# Editing a minibinder against a Bdf1 bromodomain

The target is a bromodomain of Bromodomain-containing factor 1 (Bdf1) from Saccharomyces cerevisiae, a fold known for recognizing acetylated lysine.

Target sequence: KRLQQAMKFCQSVLKELMAKKHASYNYPFLEPVDPVSMNLPTYFDYVKEPMDLGTIAKKLNDWQYQTMEDFERDVRLVFKNCYTFNPDGTIVNMMGHRLEEVFNSKWADR

Starting binder, 76 residues: MEYYTKKEQAKEVVKAALEKKDEDKYRKARKKFAYLVNNGEVEILEKLAEKLSDEQKEILEEFIEDFFEAVAEILE

Here is the predicted structure of the unmutated complex.
């Protein structure tokens, strides 16, 4: 009962992050980074635990999160990986920060 | 495992931008373009654009303009 409410809230947060109204800055994060096709040969040197919003959606649907904090950890990991690979001042880094602002705003309502 | 070259990546961006009705391909093209810009490699697209028809150039220019408009909004 309480877990179902918590996971429904996580679903609403994820839905917001993937929504078309954030399409200007959410698109780098909607599916896994593919270093081969994107010519990023050093990506896995920097990012040891890849994560993306599509994978989080799958994990949420498959009940792989035991707590809201487990969900939050994966969402924060998306942004941490972004900042680890993309230095401050680069476009993808800025998109990550903008989307994390959306997450912080929604997450405050938990 | 054989990584795409910068030229191959740029060609995929151009191809996907020209198929703009396919939202999924267009969105993935924007992601690839963002990483090209991150790496300072936009010149390759400019060279590829020189070989396009005027109609194709206009479509690609719209793609690029949409991208940088979005970047400008983020910087506000």
């Amino acid at each position: 009962k309480r877990l179902q409410q918590a996971m429904k809230f996580c679903q609403s947060v994820l839905k917001e992050l993937m929504a078309k109204k954030h399409a200007s800055y959410n698109y780098p994060f909607l599916e896994p980074v593919d270093p081969v096709s994107m010519n990023l040969p050093t990506y896995f040197d920097y990012v040891k635990e890849p994560m993306d919003l599509g994978t989080i959606a799958k994990k949420l649907n498959d009940w792989q999160y035991q707590t809201m904090e487990d969900f939050e950890r994966d969402v924060r990991l998306v942004f941490k990986n972004c900042y680890t690979f993309n230095p401050d001042g680069t476009i993808v880094n800025m998109m990550g920060h903008r989307l994390e602002e959306v997450f912080n705003s929604k997450w405050a309502d938990r | 495992m054989e990584y795409y070259t910068k030229k191959e990546q740029a060609k995929e961006v151009v191809k996907a931008a020209l198929e703009k009705k396919d939202e999924d391909k267009y969105r993935k093209a924007r992601k690839k373009f963002a990483y090209l810009v991150n790496n300072g490699e936009v010149e390759i697209l400019e060279k590829l654009a020189e070989k396009l028809s005027d109609e194709q150039k206009e479509i690609l220019e719209e793609f690029i303009e949409d991208f940088f408009e979005a970047v400008a909004e983020i910087l506000e």

The site spanned the target's Tyr25–Pro41 stretch and a second patch from Phe85 to Arg98. The binder's N-terminal loop lay against the first, helix 4 mainly against the second, and helix 2 bridged them. All structures and outcomes here came from prediction, not measurement, and real binding may differ. Each mutant was compared with the parent, the best design at that point.

## F67H + V71S

The predicted effect of F67H + V71S was negative. In helix 4, Phe67 and Val71 had both packed against target Ile91, with Phe67 also reaching Met95. The mutant could not be placed reliably, perhaps because polar side chains suited this greasy surface poorly.

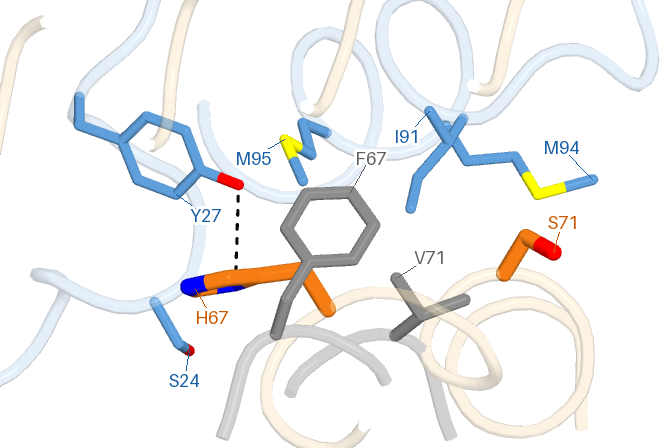
F67H + V71S near target Ile91 and Met95, with old side chains gray, new ones orange and target residues blue. Only one of the repeated predictions is pictured each time, with dashes for its possible hydrogen bonds; the text goes by what most predictions agree on, which may be fewer bonds.

## Y35W + N38L

Y35W + N38L ranked far lower, with no dependable pose. In helix 2, Tyr35 had nestled among target Met38, Leu40, Phe85 and Val92, while Asn38 hydrogen-bonded to target Asn86 and the Ile91 and Val92 backbone. Tryptophan may have been too bulky, and leucine's side chain cannot form such bonds.

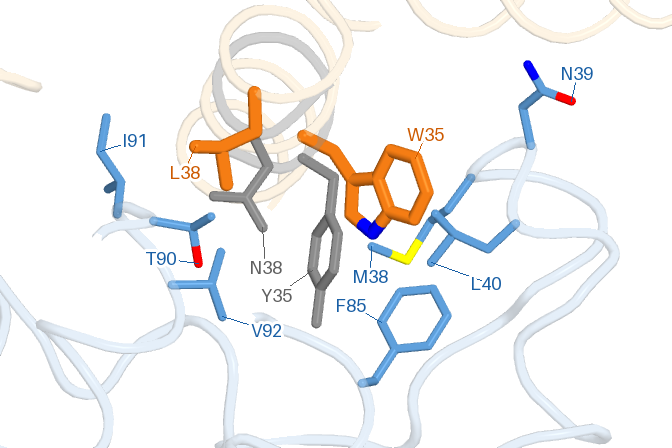
Y35W + N38L overlaid on the parent's pose, near target Leu40, Phe85 and Val92.

## N38D + N39R

Predicted binding was much stronger with N38D + N39R, which became the parent. Asp38 gave up target Asn86 but kept the bonds to the Ile91 and Val92 backbone, where a carboxylate could accept hydrogen bonds from amide groups. Binder Asn39 had only grazed target Leu40; the longer arginine packed against it and bonded to the target's Met38 and Asn39 backbone. Either edit could have driven the gain.

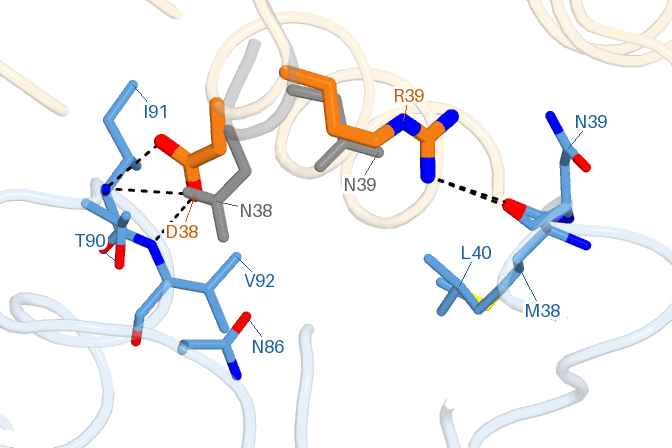
N38D + N39R beside target Met38, Asn39, Ile91 and Val92.

## Q9V + R30A

Q9V + R30A ranked higher and was carried forward. In helix 1, Gln9 had bonded to the backbone of target Met38 and packed against that residue; valine lost the bond but packed against both Met38 and Asn39. Ala30 retained arginine's contact with target Tyr27. Compact side chains may have allowed a closer fit.

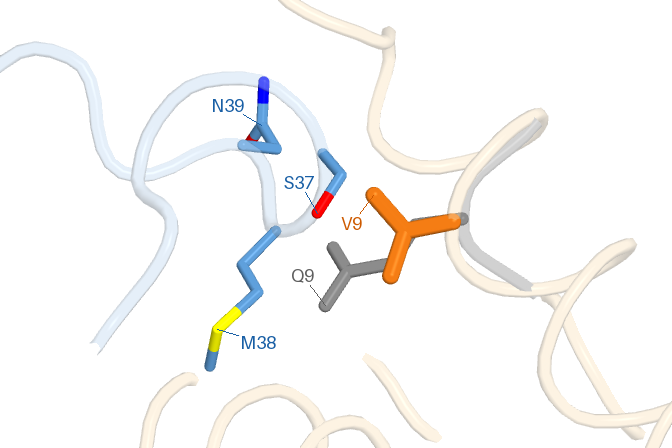
Q9V beside target Ser37, Met38 and Asn39.

## Y4K + R39K

Y4K + R39K was predicted to be neutral, leaving the parent unchanged. Lys4 preserved tyrosine's contact with target Ser37 and its main-chain bonds to Val36 and Asn39, which need no ring. Lys39 lost arginine's bond to target Met38 but still bonded to Asn39.

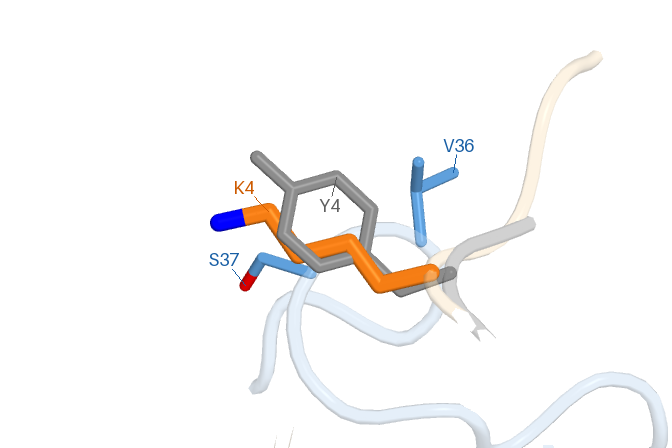
Y4K beside target Val36 and Ser37.

## V9A + V37I

V9A + V37I had a strongly negative predicted effect. Ala9 still touched target Met38 but no longer reached Asn39, while Ile37 in helix 2 met target Ile91 as valine had. Lost packing at position 9 was a plausible cause, although crowding by isoleucine remained possible.

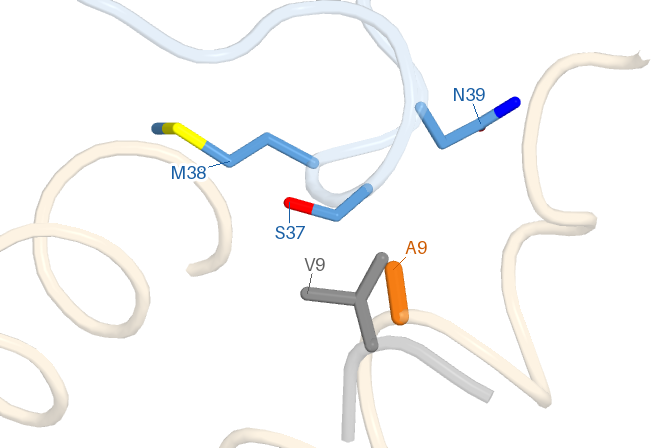
V9A beside target Ser37, Met38 and Asn39.

## Y3K + A30V

With Y3K + A30V, predicted binding was weaker. The Tyr3 ring had covered target Pro35, Val36, Leu40 and Pro41, whereas lysine only brushed Val36 and Pro41. Val30 kept the contact with target Tyr27, so the uncovered nonpolar patch seemed the likelier cost.

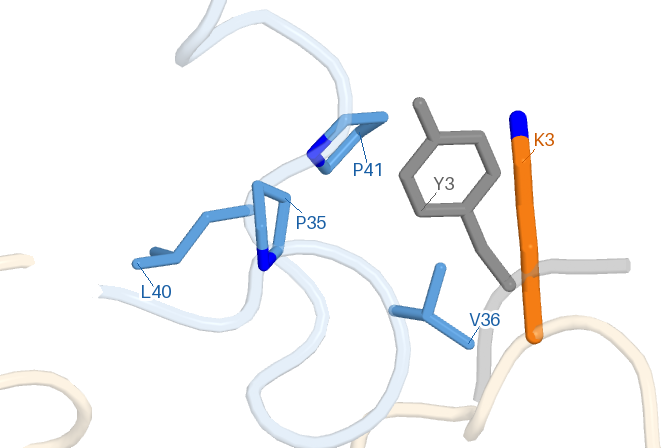
Y3K near target Pro35, Val36, Leu40 and Pro41.

## V9Y + D38L

V9Y + D38L was predicted to be highly deleterious, and its placement was uncertain. Leucine removed the carboxylate that had bonded to the target's Ile91 and Val92 backbone. Tyrosine may also have overfilled valine's space beside target Met38 and Asn39.

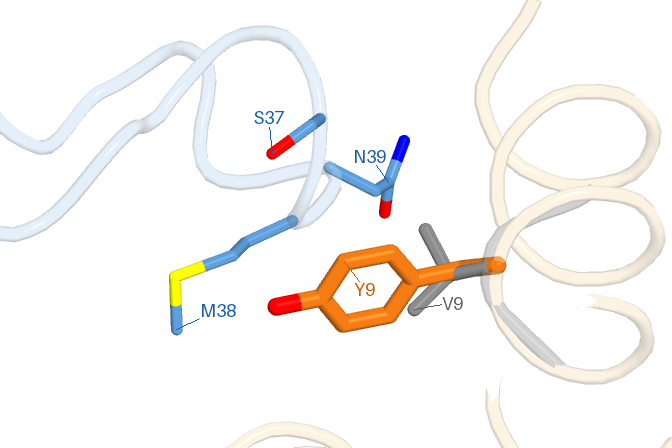
V9Y overlaid on the parent's pose, near target Met38 and Asn39.

## K28R + R39K

K28R + R39K ranked level with the parent and was not kept. In helix 2, Arg28 maintained lysine's salt bridge to target Glu31. Lys39 again bonded to target Asn39 but not Met38, suggesting that either long, basic side chain served.

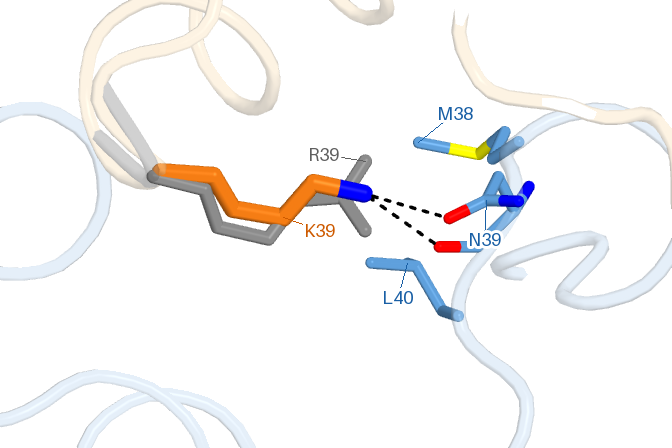
R39K beside target Met38, Asn39 and Leu40.

## Y3F + D38N

Predicted binding was much weaker for Y3F + D38N. Phe3 covered the same target residues as tyrosine. Asn38 kept the backbone bonds and regained target Asn86, while binder Arg39 lost its bond to target Met38. The contacts did not explain so large a drop; aspartate's charge may have mattered, as might the tyrosine hydroxyl.

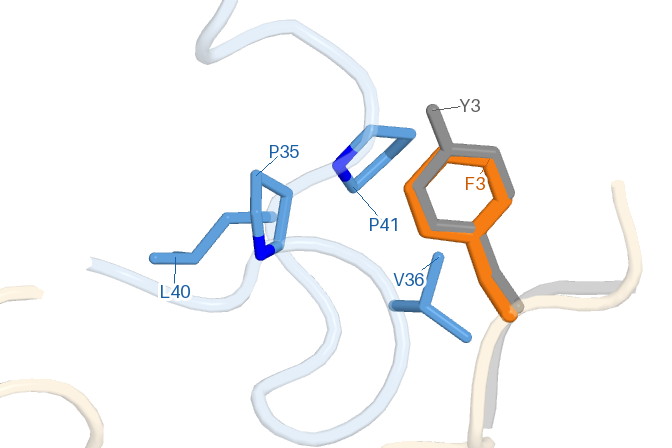
Y3F near target Pro35, Val36, Leu40 and Pro41.

## K31L + K32D

The predicted effect of K31L + K32D in helix 2 was neutral, so the parent stood. Leu31 lost lysine's bonds to the backbone of target Pro28, Glu31 and Pro32, but still packed against Tyr27, Pro28 and Met38. Position 32 remained peripheral. New bonds from binder Lys28 to target Ser37 and binder Tyr35 to target Asn86 may have compensated.

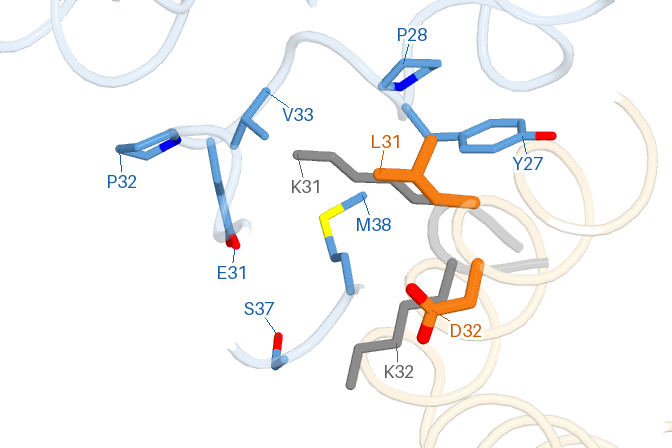
K31L + K32D near target Pro28, Glu31, Pro32 and Met38.

## V9A + A30V

V9A + A30V ranked much lower. Ala9 scarcely reached target Met38 and Asn39, where valine had packed, while Val30 stayed against target Tyr27. A second large loss involving Ala9 suggested that it was too small, though it was never tested alone.

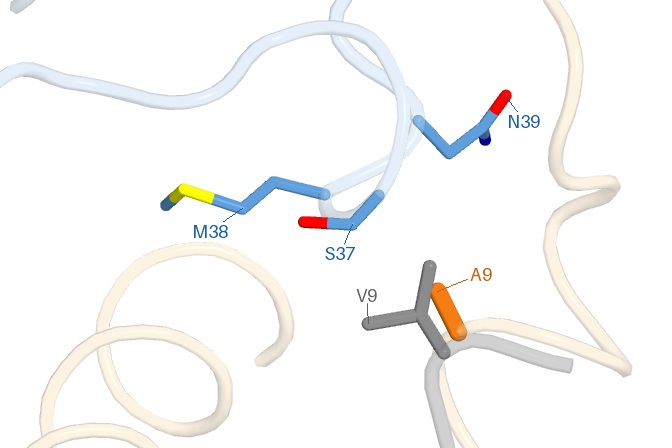
V9A near target Ser37, Met38 and Asn39.

## V9P + Y35N

For V9P + Y35N, the predicted effect was severely negative and no reliable complex emerged. Proline may have distorted helix 1 beside target Met38. Asparagine removed the ring that had filled the hydrophobic space among target Met38, Leu40, Phe85 and Val92.

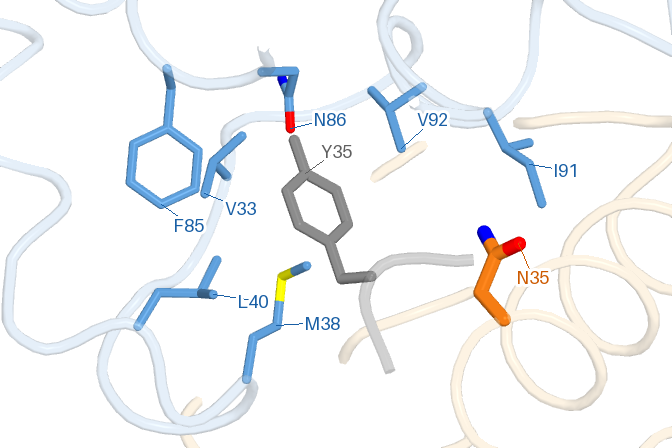
Y35N overlaid on the parent's pose, among target Met38, Leu40, Phe85 and Val92.

## Y3F + D38H

Y3F + D38H ranked far below the parent, without a trustworthy pose. Phenylalanine had previously preserved the packing at position 3, so suspicion fell on histidine, bulkier than aspartate and lacking its negative charge beside target Ile91 and Val92. However, Y3F was also present in an earlier large loss.

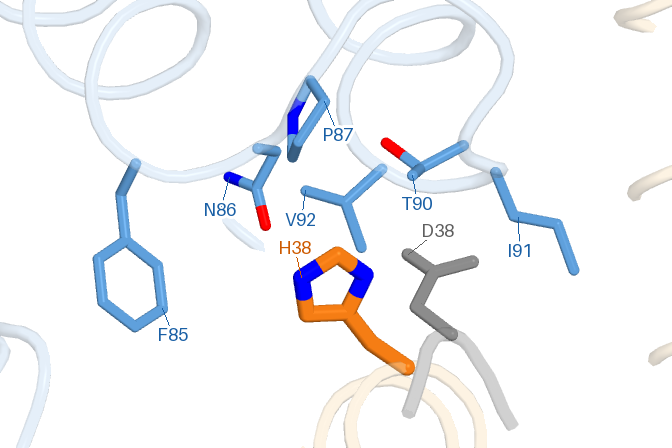
D38H near target Asn86, Thr90, Ile91 and Val92.

## R27H + K28V

R27H + K28V left predicted binding about the same and was not adopted. In helix 2, His27 kept arginine's contact with target Tyr27 but lost Leu30, and Val28 gave up the salt bridge to target Glu31. These contacts therefore appeared dispensable.

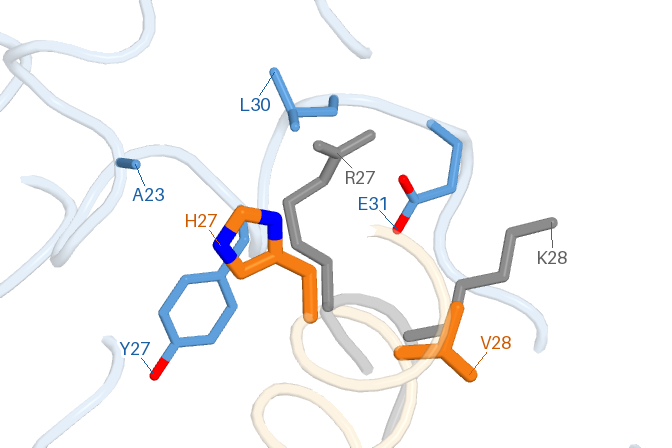
R27H + K28V near target Tyr27, Leu30 and Glu31.

## E2K + I74V

E2K + I74V was predicted to be beneficial and became the parent. Loop position 2 only skimmed target Val36 before and after. In helix 4, Val74 kept isoleucine's packing against target Tyr25, Met94 and Met95 but lost Arg98. Target Glu31 switched its salt bridge from binder Lys28 to Lys31 and no longer lay near binder Asp24. That eased repulsion may have helped, but the contacts offered no clear explanation.

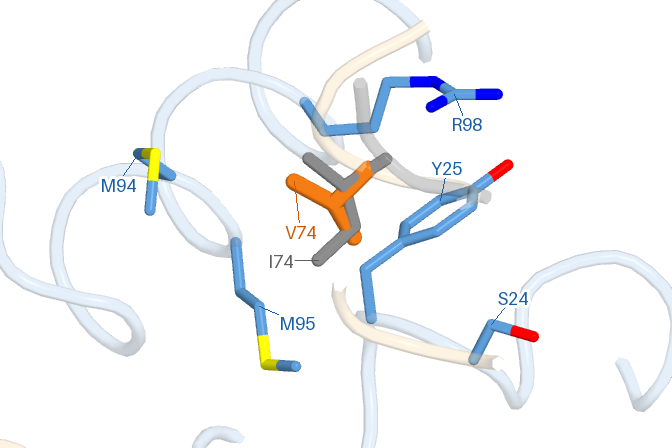
I74V among target Tyr25, Met94, Met95 and Arg98.

## E23L + D38E

E23L + D38E was predicted to be strongly deleterious, and its pose was unresolved. Glu23 in helix 2 had hardly touched target Lys20. Glu38 retained aspartate's charge, but its extra methylene may have misaligned the carboxylate with the target's Ile91 and Val92 backbone.

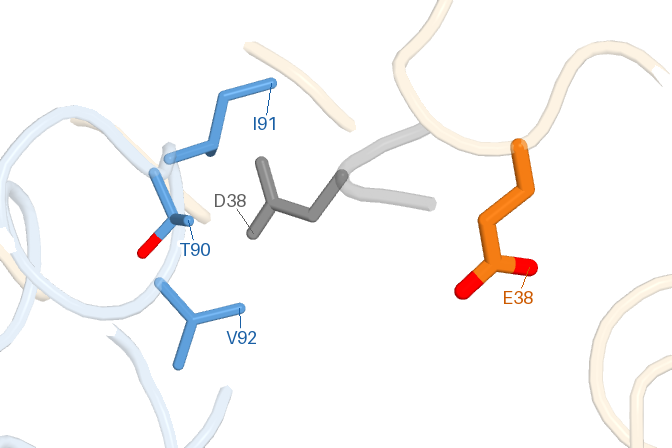
D38E overlaid on the parent's pose, near target Thr90, Ile91 and Val92.

## The final design

The best design carried E2K + Q9V + R30A + N38D + N39R + I74V. It ranked far higher than the start and had a confidently predicted interface.

Final sequence: MKYYTKKEVAKEVVKAALEKKDEDKYRKAAKKFAYLVDRGEVEILEKLAEKLSDEQKEILEEFIEDFFEAVAEVLE

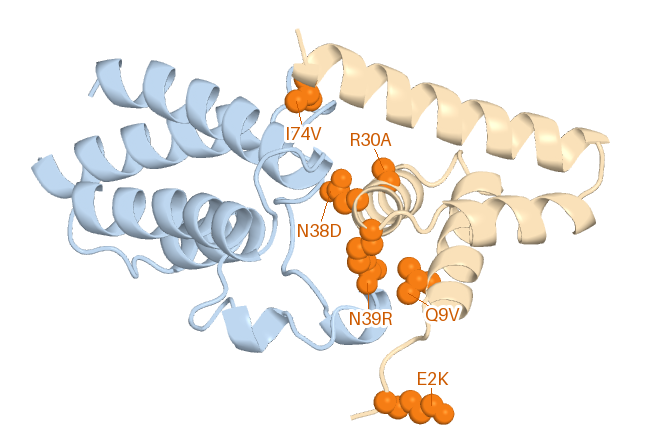
The final complex, with the target pale blue, the binder pale orange and side chains differing from the start as orange spheres.

## What this target wants

Because edits came in pairs, preferences at single positions remained inferences. The predictions favored a short carboxylate at binder position 38, facing the target's Ile91 and Val92 backbone; mutants replacing it with asparagine, leucine, histidine or glutamate all ranked far lower. Beside it, arginine or lysine at position 39 reached target Asn39.

The favored packing came from binder Tyr35 among target Met38, Leu40, Phe85 and Val92, Tyr3 over the target's Pro35–Pro41 patch, and Val9 against target Met38 and Asn39. Nonpolar binder residues at 37, 67 and 71 covered target Ile91, with Val74 against Met94 and Met95. Binder positions 4, 27, 28, 31 and 32 appeared more tolerant.

The predictions argued against alanine, proline or tyrosine at binder position 9, tryptophan or asparagine at 35, lysine at 3, and polar replacements at 67 and 71.